Scientist: The target is the copper resistance protein CopC from a gammaproteobacterium: MKSKSFLRFPAVLATLIVSLAAYAHTPLKTSSPAADSTVAQASAIEVEFNGPVRLVRLQVMQGEVEIPTEFSMNPEPVAAYRIDAPDIPAGKITVEWAAIGADGHTLTDTFSFTVDPNAAATAGN

The starting binder is an antibody Fv, numbered sequentially along each chain: VH: EVQLVESGGGLVQPGRSLRLSCAASGFTFSNYNMHWVRQAPGKGLEWVSGISSSGSSTDYADSVKGRFTISRDNAKNSLYLQMNSLRAEDTALYYCAKGPNTLSRSYKGLDYWGQGTLVTVSS VL: DIQMTQSPSSLSASVGDRVTITCRASQSIFRFVNWFQHKPGKAPKLLIYGASRLQSGVPSRFSGSGSGTDFTLTISSLQPEDFATYYCQQDLSQLPVTFGQGTKLEIK

Predicted starting complex, target first:
Amino acid sequence: MKSKSFLRFPAVLATLIVSLAAYAHTPLKTSSPAADSTVAQASAIEVEFNGPVRLVRLQVMQGEVEIPTEFSMNPEPVAAYRIDAPDIPAGKITVEWAAIGADGHTLTDTFSFTVDPNAAATAGN
Amino acid sequence: EVQLVESGGGLVQPGRSLRLSCAASGFTFSNYNMHWVRQAPGKGLEWVSGISSSGSSTDYADSVKGRFTISRDNAKNSLYLQMNSLRAEDTALYYCAKGPNTLSRSYKGLDYWGQGTLVTVSS
Amino acid sequence: DIQMTQSPSSLSASVGDRVTITCRASQSIFRFVNWFQHKPGKAPKLLIYGASRLQSGVPSRFSGSGSGTDFTLTISSLQPEDFATYYCQQDLSQLPVTFGQGTKLEIK
Repeated sequence: MKSKSFLRFPAVLATLIVSLAAYAHTPLKTSSPAADSTVAQASAIEVEFNGPVRLVRLQVMQGEVEIPTEFSMNPEPVAAYRIDAPDIPAGKITVEWAAIGADGHTLTDTFSFTVDPNAAATAGN
Repeated sequence: EVQLVESGGGLVQPGRSLRLSCAASGFTFSNYNMHWVRQAPGKGLEWVSGISSSGSSTDYADSVKGRFTISRDNAKNSLYLQMNSLRAEDTALYYCAKGPNTLSRSYKGLDYWGQGTLVTVSS
Repeated sequence: DIQMTQSPSSLSASVGDRVTITCRASQSIFRFVNWFQHKPGKAPKLLIYGASRLQSGVPSRFSGSGSGTDFTLTISSLQPEDFATYYCQQDLSQLPVTFGQGTKLEIK
């Protein structure tokens, strides 16, 4: 049976772990939808960082098309963000983000996931 | 049609103050960050200051920090720049520019600009 | 802050030439770069946003590329109306933004 709706995986609970050696800053800890996953639908982007950051940019792309979001810049640094985006279409979705770390340096990265209305949840059915 | 109209420029002596205004129309002003950008004679574009759509966040170039104050009145669709302790190096054409929509429907940076208002600071 | 360095500061070219202008950011800014055209007596005009996206109403002879720290603006076949000063601009954090120093393009 093709599923038209699945529960989204919540962000993984933060686990206290020793930071990677040499201060290899891995600022993004988890996301929902998860990077490289396939989900039946998506209506929000959730990102969790290893520590508080100021998220200053978040853009949801399908190819060269920017999908509207409800992202709003917040002056307070936090570790977790939820950005509503009710109009994410089927297909490959790329999230582009930028943040300012506690030391004032810029952090930028992307991740992708696929929306397939016929997909089963990756955790298995 | 988006329009941004700057006013308030003029000739002033060093150490004096001047207030610039920018009247906006043709878009929902309260949804957009707004900026002042200037160009001194023979120089390139220099960002001066910016303000968030609600007015809750502001930032300034180091060259004007402590002397200039950006503000906005969303009920009047107006952006302001209060310029105190003016110096000769503040002589420039001052542009008002529309920033991105904070609702992030399509981010395009500074997509509309006014024609500018000239400020001359001279003895 | 993030500094944007343009090259060259000026250049001369003939109608029909391919022209390339470069811009380097002092830190990685992914694709958060815009390009502007500024003609004497006019307001600056947005050409390219997001490093490579063409603004509505801008001729297709304009294109942008790059990611990270190195970005280019290309005019594939120069026209007489393209005489102007061109600026790159970073907007990674939306406040502040930073302009390059400009590239003056003169038509031979």

How does it sit?

Colleague: Light Phe30, Phe32 and Leu92 lie against the target's strands, and light Asp91 forms a salt bridge with target Arg57. Heavy Arg105 and Tyr107 reach the target loop carrying Glu66 and Pro68. All structures and binding effects here are computed, not measured.

Scientist: Is light p.Gln94Pro beneficial, detrimental or neutral?

Colleague: Beneficial, by prediction. Glutamine hydrogen-bonds to the backbone of target Val56, whereas proline rests against target Met73. Nonpolar contact and a stiffer loop may outweigh the lost bond. This becomes the parent sequence.

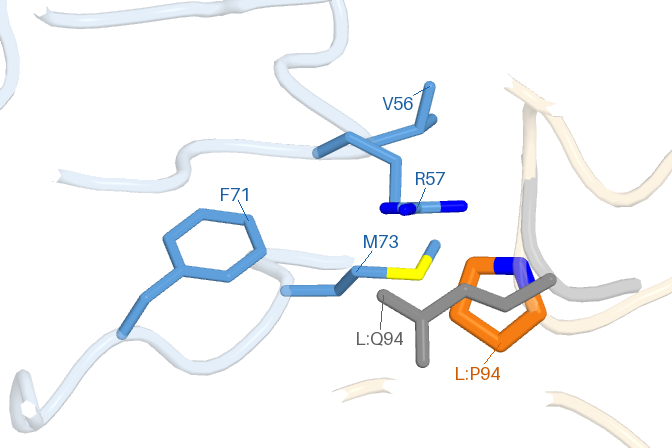
Light p.Gln94Pro near target Val56 and Met73, with the old side chain gray, the new orange and target residues blue. Each close-up shows one of several predicted models, with close polar atoms joined by dashes; some don't hold up in repeat predictions, and the text doesn't count them.

Scientist: What's the verdict on light p.Phe30Leu + light p.Arg53Tyr?

Colleague: Unfavorable: weaker predicted binding. Leucine misses target Thr110. Tyrosine trades arginine's salt bridges to target Glu64 and Glu96, and its Met61 contact, for a hydrogen bond to Glu64's backbone. The binder shifts, and either edit could be responsible. Neither is kept.

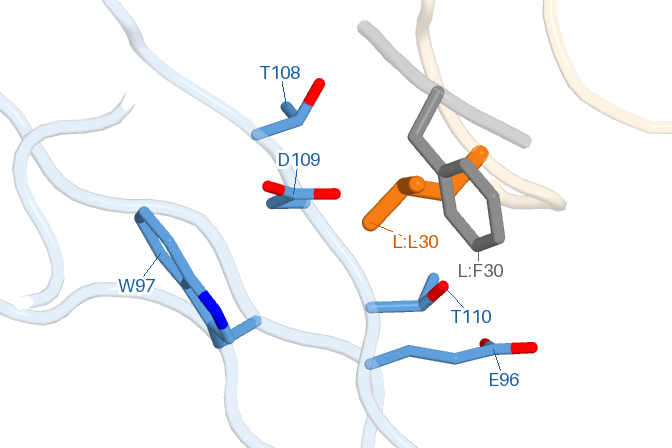
Light p.Phe30Leu near target Glu96, Thr108 and Thr110.

Scientist: Does heavy p.Ser57Ile + heavy p.Ser106Pro bind more tightly or more loosely than the parent sequence?

Colleague: More tightly, as modelled. Isoleucine reaches target Met73, where serine has no lasting contact, plausibly extending a hydrophobic patch. Proline, like the serine it replaces, only grazes target Glu66. This mutant cannot separate their contributions, and both carry forward.

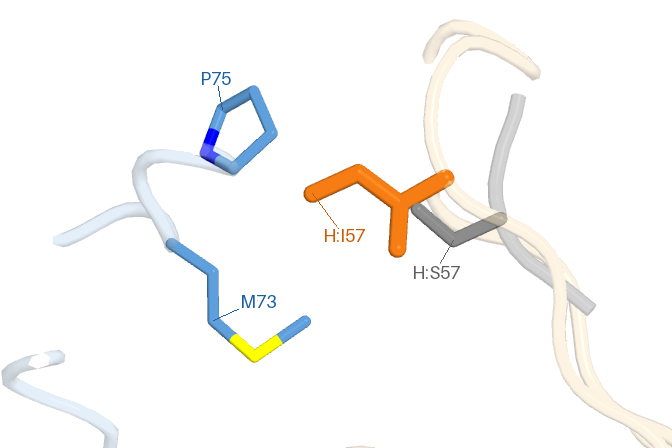
Heavy p.Ser57Ile near target Met73 and Pro75.

Scientist: Does light p.Arg53Ser make a weaker binder?

Colleague: Yes, it is predicted weaker and is dropped. Arginine pairs with target Glu64, while the short, uncharged serine finds no steady partner. The binder moves, perhaps because that salt bridge anchors it.

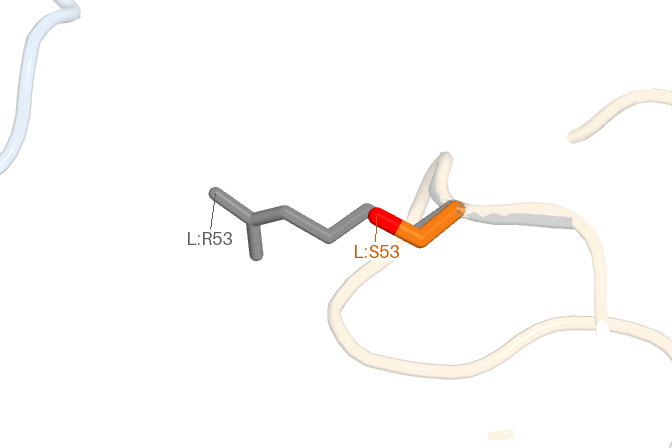
Light p.Arg53Ser, with the old binder laid onto the new pose.

Scientist: Is binding lost with heavy p.Arg105Ser?

Colleague: No, a gain is predicted. In the current parent sequence, arginine has no stable hold on the target, whereas serine settles against target Glu66 and Pro68. A small side chain seems to fit this loop better. The edit is kept.

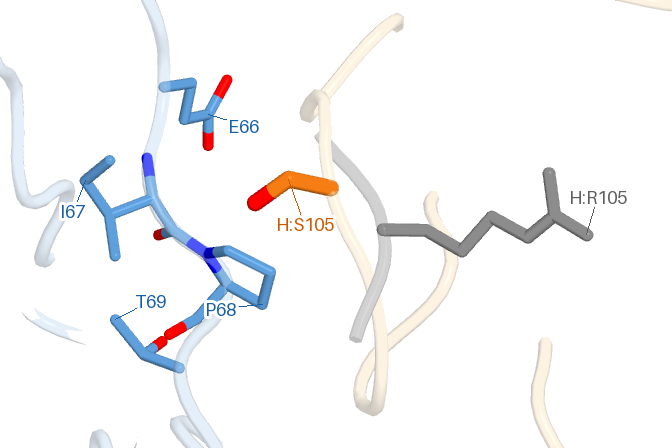
Heavy p.Arg105Ser near target Glu66 and Pro68.

Scientist: Which label fits light p.Phe30Leu alone?

Colleague: Strongly detrimental, by prediction, so phenylalanine stays. Both side chains touch target Glu96, Thr108 and Thr110, so those contacts don't explain it. Elsewhere, light Phe32 leaves target Ala98 and light Leu95 leaves target Met73, suggesting that the flat ring helps seat the light chain.

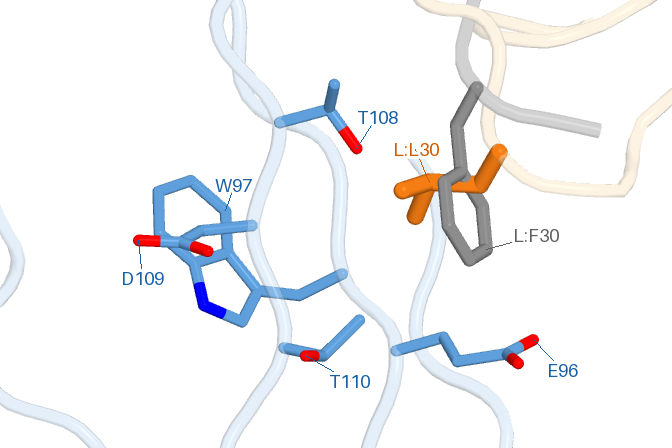
Light p.Phe30Leu beside target Glu96, Thr108 and Thr110.

Scientist: What's the verdict on heavy p.Pro106Ser + light p.Phe32Tyr?

Colleague: Unfavorable: far weaker computed binding. Serine only brushes target Glu66, which proline now lies against. Tyrosine exchanges contact with target Ala98 for a hydrogen bond to target Glu96. The binder shifts, breaking the salt bridge between light Asp91 and target Arg57. Both edits are dropped.

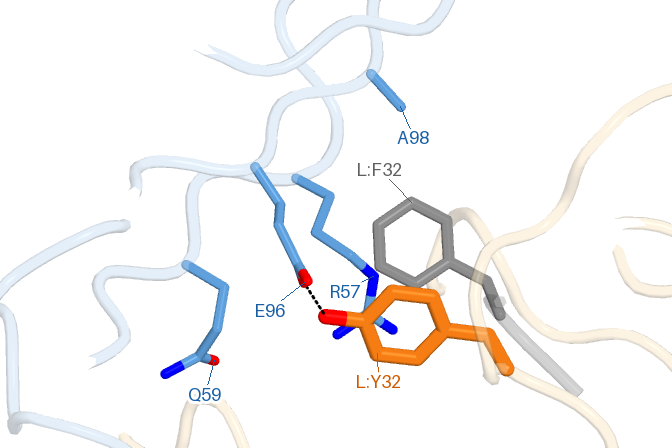
Light p.Phe32Tyr near target Arg57, Glu96 and Ala98.

Scientist: Does light p.Phe32Tyr + light p.Ser93Asn bind more tightly or more loosely?

Colleague: Far more loosely, as modelled. Tyrosine again leaves target Ala98 for Glu96, and asparagine only skims target Val56, where serine sits snugly. The binder moves and light Pro94 loses target Met73. The parent sequence stands.

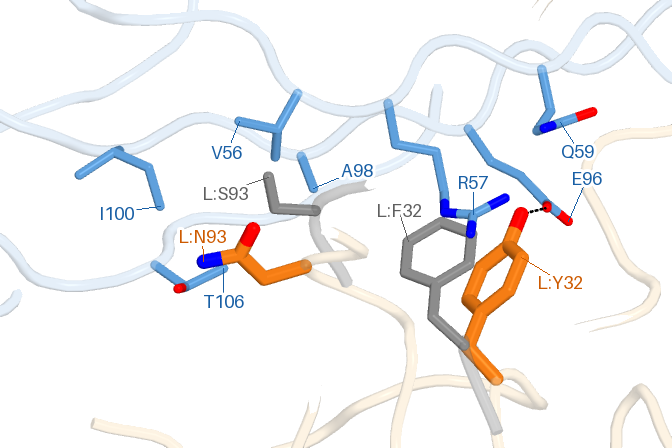
Light p.Phe32Tyr + light p.Ser93Asn near target Val56, Arg57, Glu96 and Ala98.

Scientist: Does light p.Leu92Gln weaken binding?

Colleague: Yes, greatly, in the prediction. Leucine covers target Ala98 and Thr106, while glutamine meets Thr106 and Thr108. Light Phe32 also comes off Ala98. A polar amide probably suits that nonpolar spot poorly, and leucine stays.

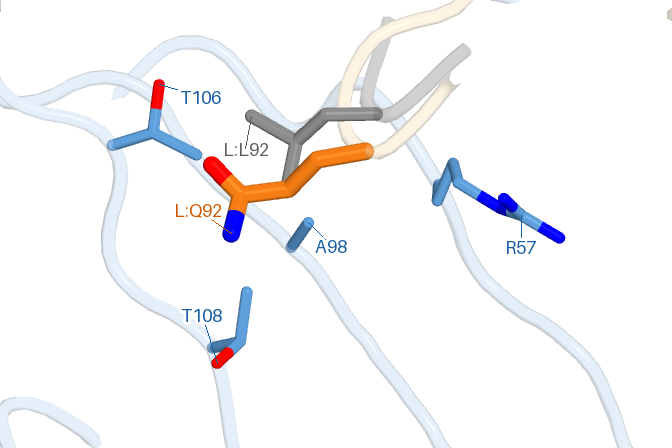
Light p.Leu92Gln near target Ala98, Thr106 and Thr108.

Scientist: Is binding lost with light p.Phe32Tyr alone?

Colleague: Yes, predicted binding declines, so it is dropped. The hydroxyl bonds to target Glu96, but the binder shifts, the ring leaves target Ala98, and light Asp91 loses its salt bridge. The new bond apparently cannot repay that. Both earlier pairs fare worse, suggesting their other edits also cost something.

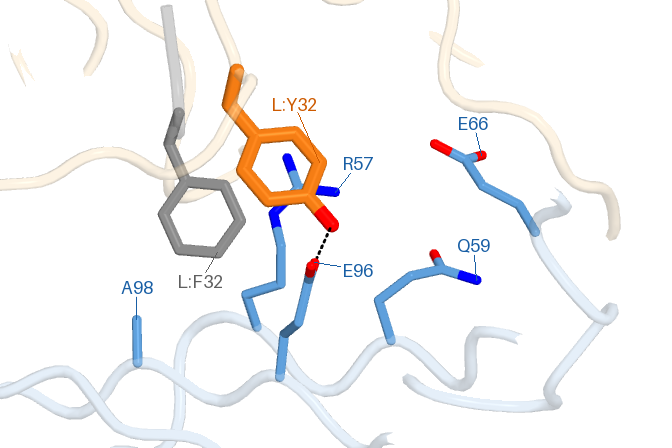
Light p.Phe32Tyr beside target Arg57, Glu96 and Ala98.

Scientist: How would you label light p.Ser93Asn + light p.Val97Asn?

Colleague: Strongly detrimental, as computed, and neither is kept. Light Asn93 retains target Val56 and adds Ile100, but light Phe30 loses target Thr108 and light Phe32 loses target Ala98. Light position 97 makes no lasting target contact either way, so any effect there is presumably indirect.

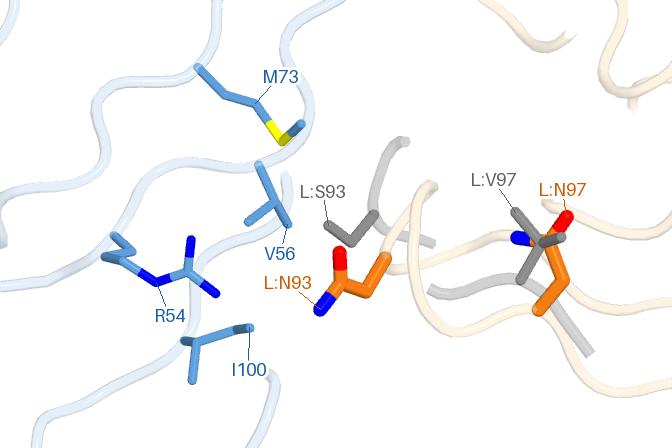
Light p.Ser93Asn + light p.Val97Asn with target Val56, Met73 and Ile100.

Scientist: And the verdict on light p.Ser93Asn alone?

Colleague: Unfavorable: weaker expected binding, so serine stays. Asparagine only grazes target Val56, and light Phe30, Phe32 and Pro94 each lose a contact, perhaps displaced by its bulk. The loss is smaller than with the preceding pair, suggesting light Val97 matters too.

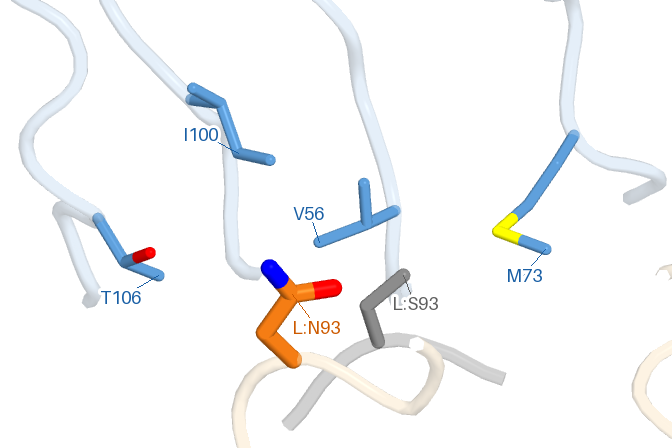
Light p.Ser93Asn near target Val56, Ile100 and Thr106.

Scientist: Is binding tighter or looser with light p.Phe32Asp?

Colleague: Looser, by prediction. Aspartate forms a salt bridge with target Arg57 but gives up the ring's packing against Arg57 and Ala98. The binder shifts, and light Arg31 comes near that same positive arginine. Charge pairing seems a poor substitute for the ring, which stays.

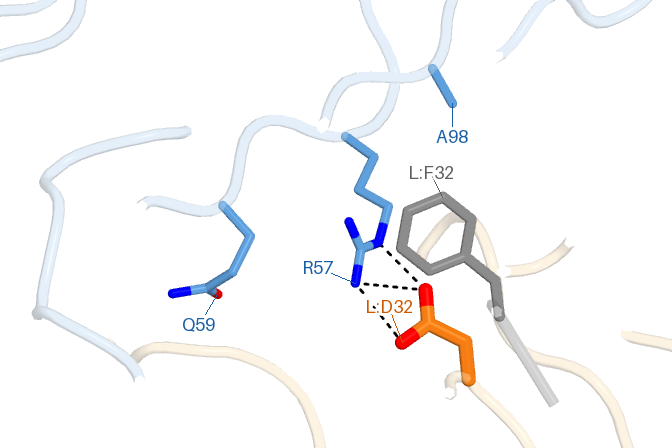
Light p.Phe32Asp near target Arg57, Gln59 and Ala98.

Scientist: Does light p.Arg31Lys make a weaker binder?

Colleague: No, predicted binding is about unchanged. Arginine hardly reaches target Glu64, while lysine forms a salt bridge with target Glu96. The cost of shedding water may cancel that gain. The edit is not kept.

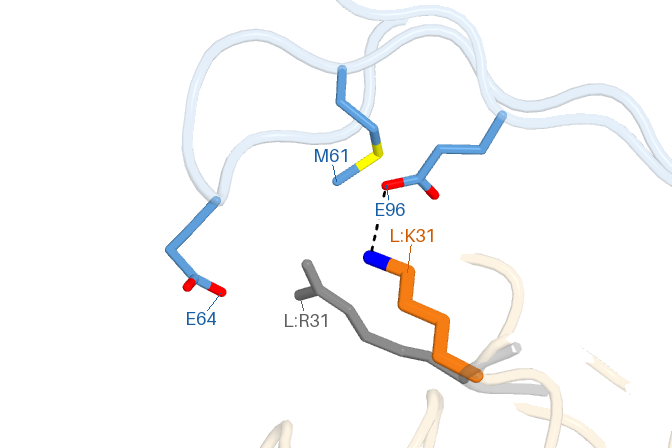
Light p.Arg31Lys near target Met61, Glu64 and Glu96.

Scientist: Is binding lost with light p.Arg53Leu?

Colleague: Yes, modelled binding declines sharply, so arginine stays. Leucine keeps neither the contact with target Met61 nor the salt bridge to target Glu64. The binder moves, and heavy Tyr107 loses its backbone hydrogen bond to target Glu66. As with serine, missing reach and charge are likely causes.

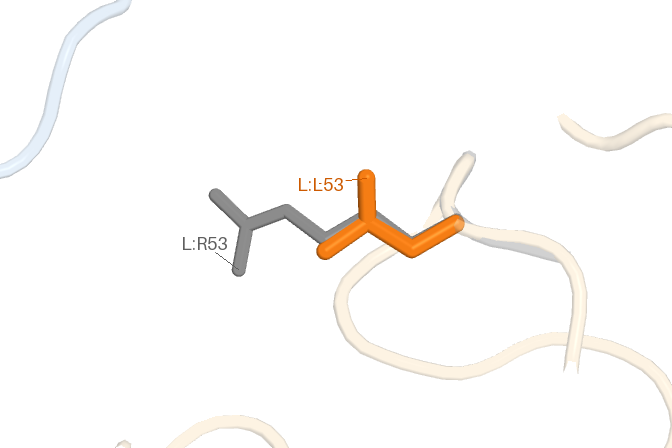
Light p.Arg53Leu, with the old binder laid onto the new pose.

Scientist: Which design comes out best?

Colleague: The mutant with light p.Gln94Pro + heavy p.Ser57Ile + heavy p.Ser106Pro + heavy p.Arg105Ser. It is predicted to bind far better than the start, with a confidently modelled interface: VH: EVQLVESGGGLVQPGRSLRLSCAASGFTFSNYNMHWVRQAPGKGLEWVSGISSSGSITDYADSVKGRFTISRDNAKNSLYLQMNSLRAEDTALYYCAKGPNTLSSPYKGLDYWGQGTLVTVSS VL: DIQMTQSPSSLSASVGDRVTITCRASQSIFRFVNWFQHKPGKAPKLLIYGASRLQSGVPSRFSGSGSGTDFTLTISSLQPEDFATYYCQQDLSPLPVTFGQGTKLEIK

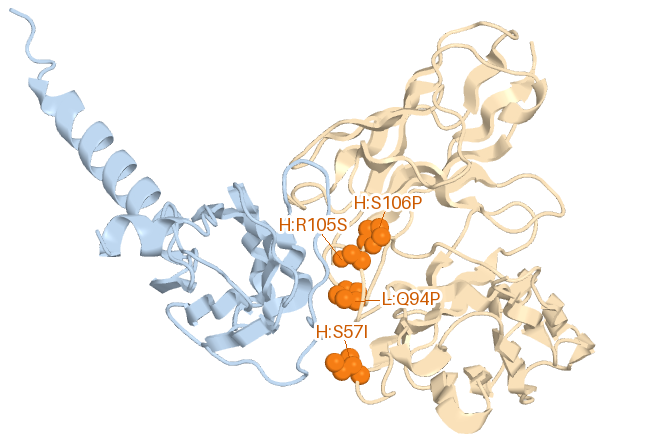
The final complex, with the target pale blue, the binder pale orange and changed side chains as orange spheres.

Scientist: What does this target want from a binder?

Colleague: Over the target's strands, the predictions favor phenylalanines at light 30 and 32, nonpolar leucine at light 92 and compact serine at light 93. They favor light Asp91 paired with target Arg57, and light Arg53 with target Glu64. Along the target's loop, they favor nonpolar light Pro94 at Met73 and small heavy Ser105 by Glu66 and Pro68, with heavy Ile57 and Pro106 favored as a pair.

They disfavor leucine at light 30, polar replacements at light 32 or 92, asparagine at light 93 and removing the charge at light 53. Every mutant predicted weaker loses the contact between light position 32 and target Ala98, which argues for preserving that packing over adding a hydrogen bond or salt bridge.